# Self-Test: Nanobody Changes Against a MobA-like Protein

The target is a MobA-like NTP transferase domain-containing protein from Actinomycetota.

Target sequence: MKSRITAAIFAGGESSRFGSAKANALIDGEEFIVRIARNLNLMGVEEILVVGGPQGDAKKIGARFVEDEIAKSGPFGALLSALHVCGSDILLTMPCDVPFIDAHSCLEIANINSAFDVRVATSEPPSTPQWLCSAWRMSCISHLENSFSKGERAIHRAVVGLNVEFVELSTELLRNVNTIEEMDN

Starting design, a nanobody (VHH), with residues numbered sequentially along the chain: QVQLQESGGGLVQAGGSLRLSCAVSGSVFYIPLMGWYRQAPGKQREFVASISSGGGTSYRDSVKGRFTISRDNAKNTVYLQMNSLKPEDTAVYYCNARDLDLDNPYYAYLYWGQGTQVTVSS

Predicted complex (target, then binder):
Amino acid sequence: MKSRITAAIFAGGESSRFGSAKANALIDGEEFIVRIARNLNLMGVEEILVVGGPQGDAKKIGARFVEDEIAKSGPFGALLSALHVCGSDILLTMPCDVPFIDAHSCLEIANINSAFDVRVATSEPPSTPQWLCSAWRMSCISHLENSFSKGERAIHRAVVGLNVEFVELSTELLRNVNTIEEMDN
Amino acid sequence: QVQLQESGGGLVQAGGSLRLSCAVSGSVFYIPLMGWYRQAPGKQREFVASISSGGGTSYRDSVKGRFTISRDNAKNTVYLQMNSLKPEDTAVYYCNARDLDLDNPYYAYLYWGQGTQVTVSS
Repeated sequence: MKSRITAAIFAGGESSRFGSAKANALIDGEEFIVRIARNLNLMGVEEILVVGGPQGDAKKIGARFVEDEIAKSGPFGALLSALHVCGSDILLTMPCDVPFIDAHSCLEIANINSAFDVRVATSEPPSTPQWLCSAWRMSCISHLENSFSKGERAIHRAVVGLNVEFVELSTELLRNVNTIEEMDN
Repeated sequence: QVQLQESGGGLVQAGGSLRLSCAVSGSVFYIPLMGWYRQAPGKQREFVASISSGGGTSYRDSVKGRFTISRDNAKNTVYLQMNSLKPEDTAVYYCNARDLDLDNPYYAYLYWGQGTQVTVSS
């Protein structure tokens, strides 16, 4: 790994679909956020941020808690909050509902080609992009801030004009686990 | 129906040059990335080059300095200038395009062309 990487786990918003405080659901006795953090540490990130959600989640994994600077602005606001405090060349983002991600996949996502700004994980057909499972070069902040200031709130539209590439990962590695019933399969 | 059409292939002597073109037709949303791949007989399809709508490029190591990818965003057309061609560059060349649905974040469709033959004689 040539560039320094900060990781951000997005713990707000999506957690409310588990009945607000259930982002800590278990797989094999381990909470989602703990599993994700373990793999981020194994890949060698410089720092882990937890953006939004209960502050206790960050403390639980020894990460820095980041308030969403732009309250109620959804995932794009959370992304900007992480970018503003990122101390590395690359920000690797992860949603909290992809508990099957592994360290190798995290490295593959974070390995942005030097001429690109964003590297997005995608899964099998129809090639579903995971915009919160992505790597962001810090040089793209001004573009994203400008898009946000003009009223854009969707990340997939905000990247128009950036150099975007994609990395294909298996559907299992990118599986979003949204309910306790999904965990039994 | 989205269609990709390659052109510019053919037979060329080693050391020669070819320029491939690939135009996207049909109703597309936004194409953040276009690329070229190739497949030689008995081998797997391999990456050659890619270019983003913002102009960022990536190349397979074996073609760096010899091949140049470019695109015309207004025409949704990608080009591959191939210089200093070698017999090992002989393959069917395919273009692809990733079409990002700006109204539906869950879809980034990947379309492939039918391919154009490039043959480099020694």

Every structure and every binding outcome below was computed, not measured in a laboratory.

## 1. G55D + L100G

What's the binding verdict on G55D + L100G, made in the starting design, which is the first working design?

Prediction: Unfavorable, with much weaker binding. The working design stays as it was. G55, in CDR2, uses its backbone to hydrogen-bond the target's N163, while L100, in CDR3, rests against the target's W131. The mutant gives no reliable pose, so its new contacts can't be read. Glycine has no side chain to cover W131, which may contribute, but the two changes can't be separated.

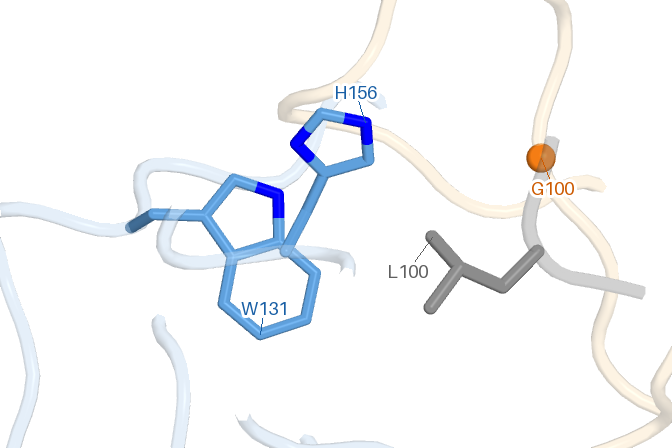
Close-up of L100G laid onto the earlier design's pose, with the old side chain gray, the new one orange and target residues W131 and H156 blue. The close-ups each come from a single predicted structure, whose polar contacts are dashed; the text counts only contacts that most of the models share.

## 2. S52D + Y106F

Rate S52D + Y106F: helps, hurts, or neutral?

Prediction: Hurts, by a large margin. Neither change is kept. S52, in CDR2, sits against the target's F116 and N163 and hydrogen-bonds N163. Y106, in CDR3, lies against the target's T128. No trustworthy pose emerges for D52 or F106. Aspartate is larger than serine and negatively charged, so it may fit poorly beside F116, though Y106F could also share the blame.

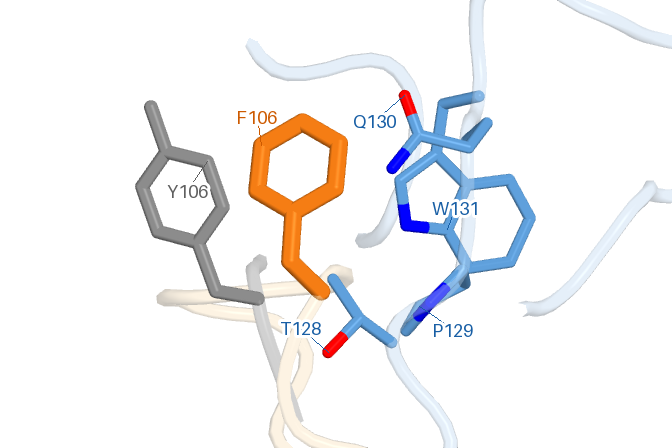
Close-up of Y106F laid onto the earlier design's pose, with target residues T128, P129, Q130 and W131.

## 3. S52L + R98F

Is the S52L + R98F mutant worse at binding the target than the working design?

Prediction: Yes, it is much worse, and the working design is unchanged. S52 has the same F116 and N163 contacts as before. R98, in CDR3, hydrogen-bonds the target's S127, lies against F166 and forms a salt bridge with E168. The mutant's pose is too uncertain to show what replaces them. Phenylalanine has no charge to offer E168, a plausible part of the loss, but this pair doesn't show which change matters more.

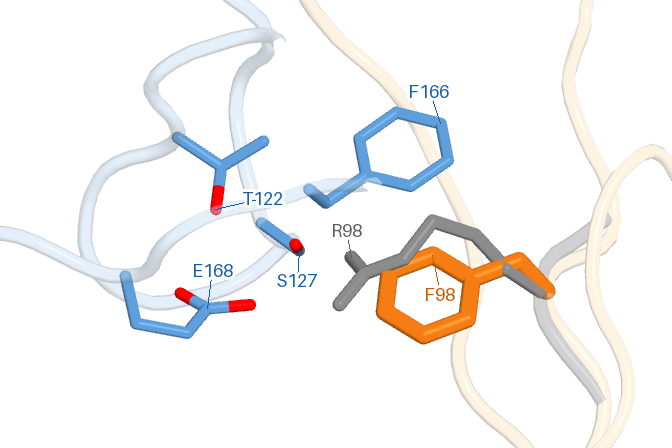
Close-up of R98F laid onto the earlier design's pose, with target residues T122, S127, F166 and E168.

## 4. S53Y

What's the binding verdict on S53Y?

Prediction: Favorable, with stronger binding. Y53 is carried forward into the working design. S53, in CDR2, only grazes the target's L162, and Y53 has no steady contact with the target at all. The contacts therefore don't explain the gain.

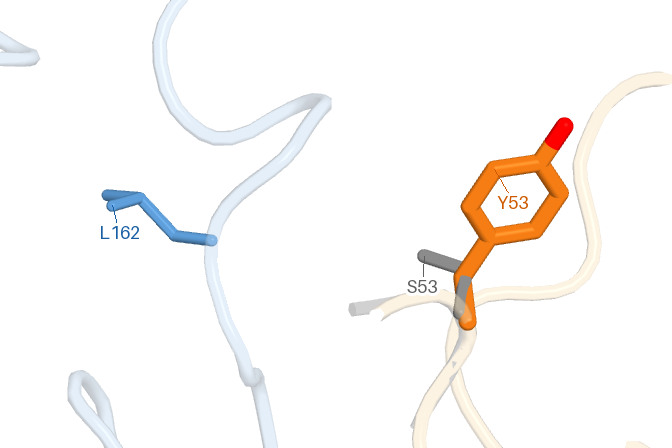
Close-up of S53Y, with target residue L162.

## 5. S52M

Rate S52M: helps, hurts, or neutral?

Prediction: Hurts, by a large margin, so S52 stays. This change stands alone, and the loss belongs to it. The serine touches the target's F116 and N163 and hydrogen-bonds N163; with methionine, no dependable pose is found. Methionine is much bulkier than serine, and this spot probably has little room for a longer side chain.

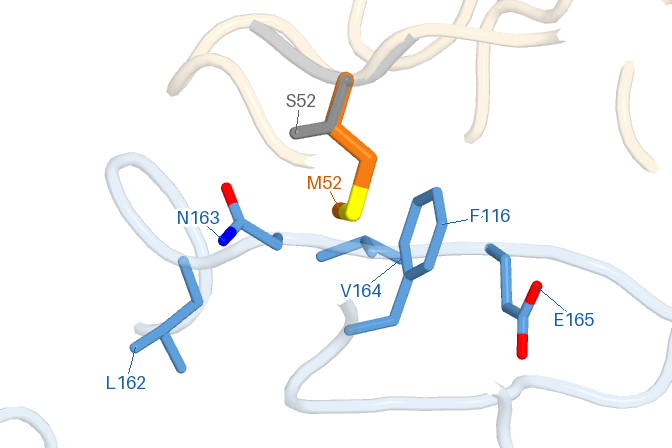
Close-up of S52M laid onto the earlier design's pose, with target residues F116, L162, N163, V164 and E165.

## 6. Y30I + S50N

Is the Y30I + S50N mutant worse at binding the target than the working design?

Prediction: Yes, it is much worse, and neither change is kept. Y30, in CDR1, lies against the target's V160, and its side chain hydrogen-bonds the backbone of G161. I30 keeps the V160 contact but loses that bond. S50, in CDR2, brushes F116, and N50 does no more. Elsewhere, the binder's Y106 loses its contact with T128. Isoleucine has no polar group to replace tyrosine's hydroxyl, which may matter here, though the pair leaves S50N's share open.

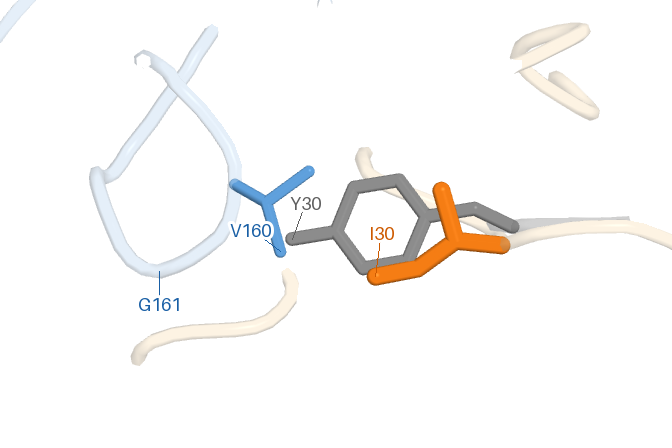
Close-up of Y30I, with target residues V160 and G161.

## 7. A108V

What's the binding verdict on A108V?

Prediction: Unfavorable, with weaker binding, though the drop is not among the large ones. A108 is retained. This CDR3 residue pairs backbone to backbone with the target's S127 and touches P129. V108 keeps both and adds contact with F166, yet the binder's Y106 loses its contact with T128. Valine's extra bulk may shift the loop slightly, so that one added contact doesn't pay for itself.

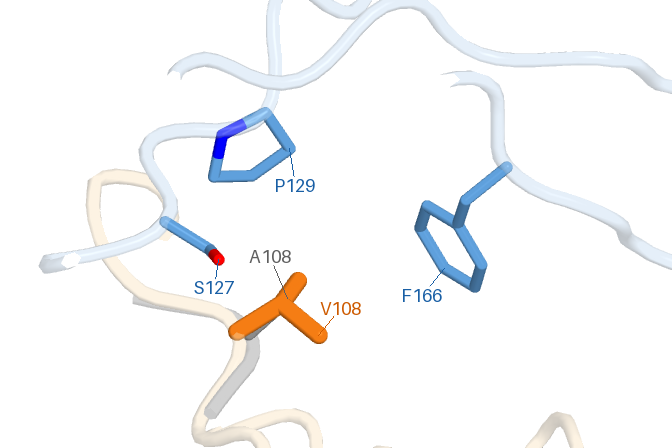
Close-up of A108V, with target residues S127, P129 and F166.

## 8. L33F + R98K

Rate L33F + R98K: helps, hurts, or neutral?

Prediction: Hurts, by a large margin. The working design keeps L33 and R98. L33, in CDR1, nestles against the target's F116 and F166, while R98 bonds S127, touches F166 and pairs with E168. The mutant has no pose firm enough to interpret. Lysine keeps the positive charge, so loss of charge can't be the reason; phenylalanine's larger ring may crowd L33's place, but the pair doesn't settle it.

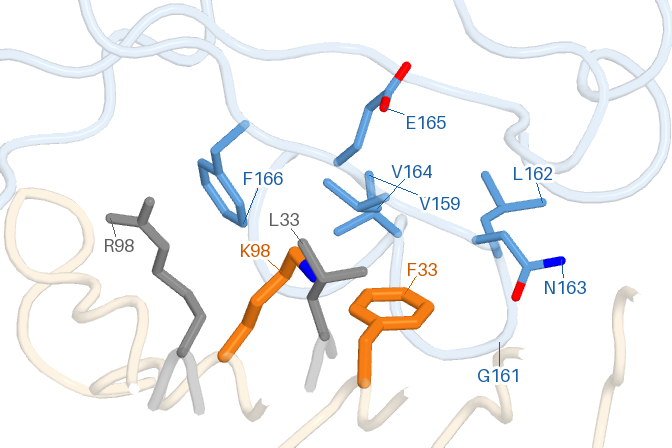
Close-up of L33F and R98K, with target residues V159, G161, L162, N163, V164, E165 and F166.

## 9. Y30L

Is the Y30L mutant worse at binding the target than the working design?

Prediction: Yes, it is much worse, and Y30 stays. Here the change is on its own. The tyrosine touches the target's V160 and bonds the backbone of G161 through its side chain, whereas L30 yields no pose worth reading. Leucine is greasy enough for V160 but can't form a side-chain hydrogen bond, the likeliest weakness.

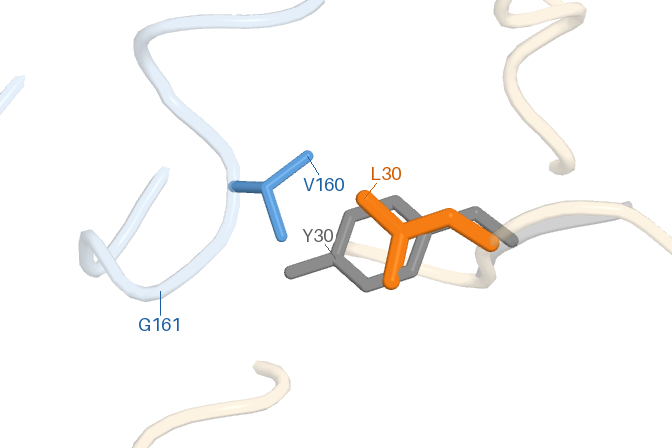
Close-up of Y30L, with target residues V160 and G161.

## 10. P105I + Y106V

What's the binding verdict on P105I + Y106V?

Prediction: Unfavorable, with much weaker binding. Both changes are dropped. These CDR3 neighbors each use their backbone to hydrogen-bond the target, P105 to W131 and Y106 to T128. P105 also touches H156, and Y106 touches T128. I105 rests against both W131 and H156, but its backbone bond is gone. V106 merely skims S127, T128 and P129, and its backbone bond is lost too. Losing two backbone bonds probably outweighs the added side-chain contact, with no way to divide the cost.

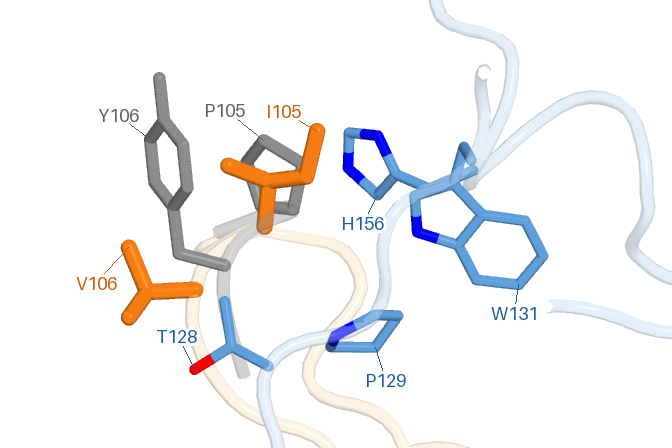
Close-up of P105I and Y106V, with target residues T128, P129, W131 and H156.

## 11. Y30S

Rate Y30S: helps, hurts, or neutral?

Prediction: Hurts, by a large margin, and Y30 remains. The tyrosine's contact with the target's V160 shrinks to a light touch from S30, and the hydrogen bond to G161's backbone disappears. Serine has a hydroxyl, but it is probably too small to do tyrosine's job.

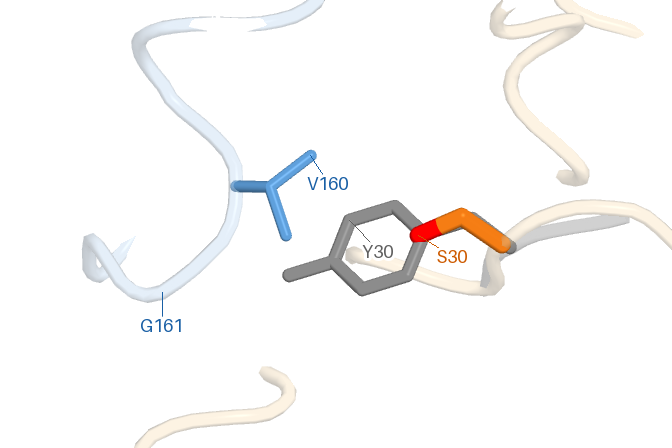
Close-up of Y30S, with target residues V160 and G161.

## 12. P32I + S58K

Is the P32I + S58K mutant worse at binding the target than the working design?

Prediction: No, it is better, and both changes are carried forward. P32, in CDR1, touches the target's F166; I32 touches F166 and V164. S58, in CDR2, hydrogen-bonds N113, while K58 lies along N113 and F116 and forms a salt bridge with E165, despite the like charge of R119 nearby. G56 gains a backbone bond to N163, but L102 loses its V160 contact and A108 its backbone pairing with S127. The attraction between K58 and E165 may help, though I32 could deserve part of the credit.

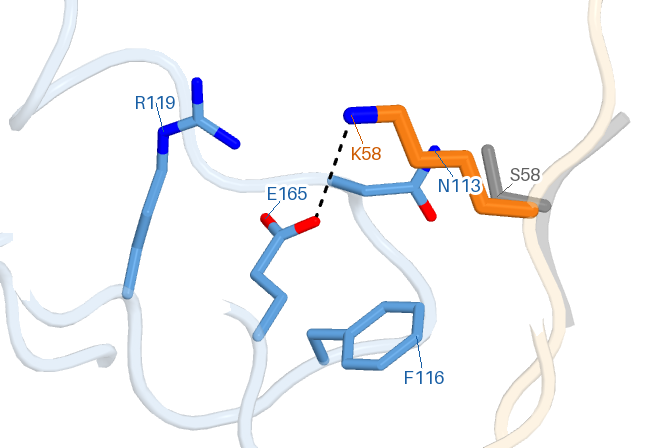
Close-up of S58K, with target residues N113, F116, R119 and E165.

## 13. R98F

What's the binding verdict on R98F?

Prediction: Unfavorable, with much weaker binding, so R98 stays. Now the change is tested alone. In the working design, R98 hydrogen-bonds the target's S127 and touches F166. F98 touches T122, S127 and F166 but makes no hydrogen bond. L102 gains contact with V160, while Y30 loses its bond to G161's backbone. Phenylalanine lacks arginine's charge and hydrogen-bonding groups, and more greasy contact doesn't seem to make up for them.

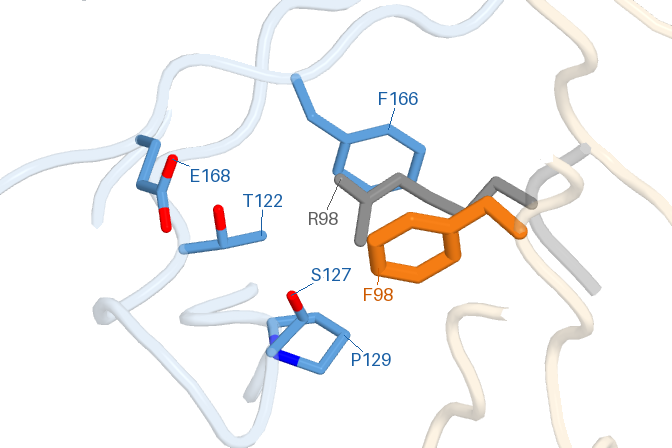
Close-up of R98F, with target residues T122, S127, P129, F166 and E168.

## 14. G56A + Y106N

Rate G56A + Y106N: helps, hurts, or neutral?

Prediction: Helps, and both changes join the working design. G56, in CDR2, has a backbone hydrogen bond to the target's N163. A56 gives that up but settles against A115, F116 and N163. At 106, tyrosine and asparagine alike only skim S127, T128 and P129. Alanine's small methyl group may add useful contact without crowding, but Y106N isn't ruled out as a contributor.

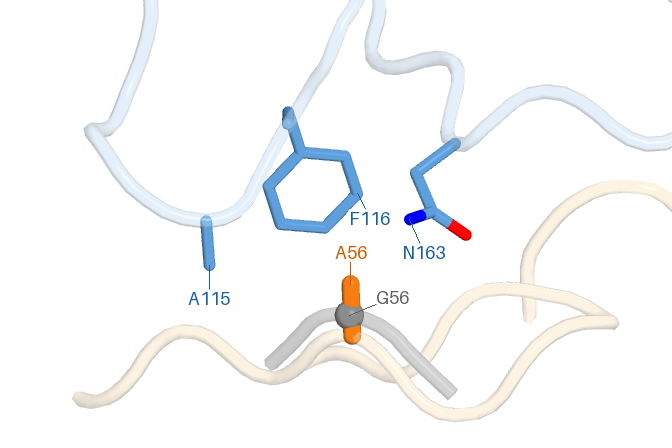
Close-up of G56A, with target residues A115, F116 and N163.

## 15. L100F + N106I

Is the L100F + N106I mutant worse at binding the target than the working design?

Prediction: Yes, it is much worse, and the working design keeps L100 and N106. L100 lies against the target's W131; F100 does too, and reaches F166 as well. I106 still only grazes T128 and P129. L102 gains V160, but Y30 loses its bond to G161's backbone and P105 its backbone bond to W131. The larger phenylalanine may disturb its neighbors, though N106I came with it.

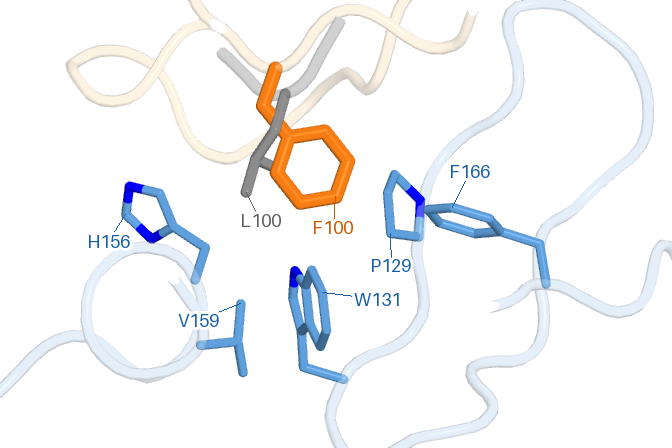
Close-up of L100F, with target residues P129, W131, H156, V159 and F166.

## 16. L33V + R98F

What's the binding verdict on L33V + R98F?

Prediction: Unfavorable, with much weaker binding. Neither change is kept. L33 sits against the target's F116, and R98 bonds S127, touches F166 and pairs with E168. No believable pose replaces this arrangement. R98F already fares badly alone, so the lost arginine probably accounts for much of the result, leaving L33V's effect unknown.

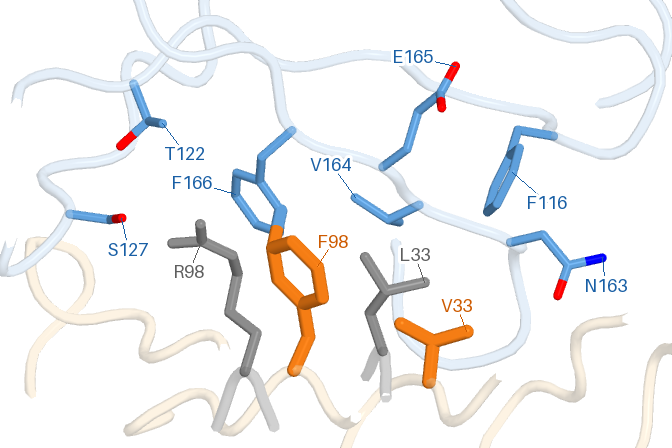
Close-up of R98F and L33V, with target residues F116, T122, S127, N163, V164, E165 and F166.

## The Best Design

The best design is the working design as it stands after G56A + Y106N. It carries S53Y, P32I, S58K, G56A and Y106N, and is predicted to bind far better than the start.

Final sequence: QVQLQESGGGLVQAGGSLRLSCAVSGSVFYIILMGWYRQAPGKQREFVASISYGGATKYRDSVKGRFTISRDNAKNTVYLQMNSLKPEDTAVYYCNARDLDLDNPNYAYLYWGQGTQVTVSS

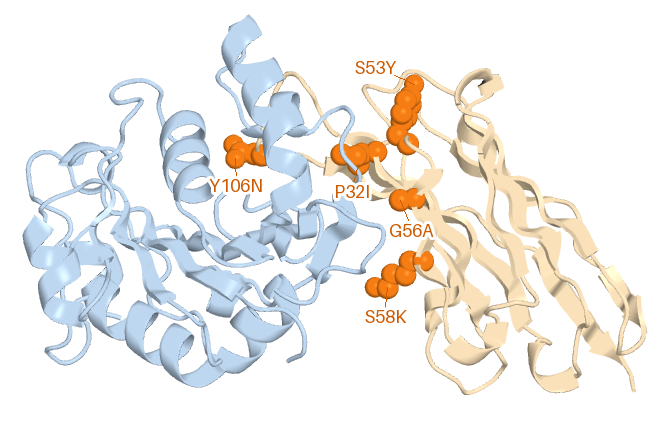
The whole final complex, with the target pale blue, the binder pale orange and the side chains that differ from the start as orange spheres.

## What This Target Wants From a Binder

The predictions favor a tyrosine at binder position 30, large enough to cover the target's V160 and polar enough to bond G161's backbone. Isoleucine, leucine and serine all fare far worse there, the last two as single changes. They also favor arginine at 98, facing S127, F166 and E168: phenylalanine fails alone, while lysine was tried only alongside L33F.

Position 52 favors a small, polar serine beside F116 and N163. Methionine fails alone, and aspartate and leucine fail in pairs. Alanine suits 108, where valine is worse. Leucine at 33 and 100 and proline at 105 look worth keeping, but their replacements were tested only in pairs.

A positive side chain at 58, near E165, and a small alanine at 56 appear in improved designs, as do isoleucine at 32 and asparagine at 106, but each arrived with a partner, so individual credit stays open. Tyrosine at 53 helps alone, for reasons the contacts don't show.

What to avoid, on these predictions, is bulk at 52 or 108, and trading the polar groups of Y30 or R98 for purely greasy side chains. Extra contacts alone are a poor guide: several mutants gain some and are still predicted to bind less well.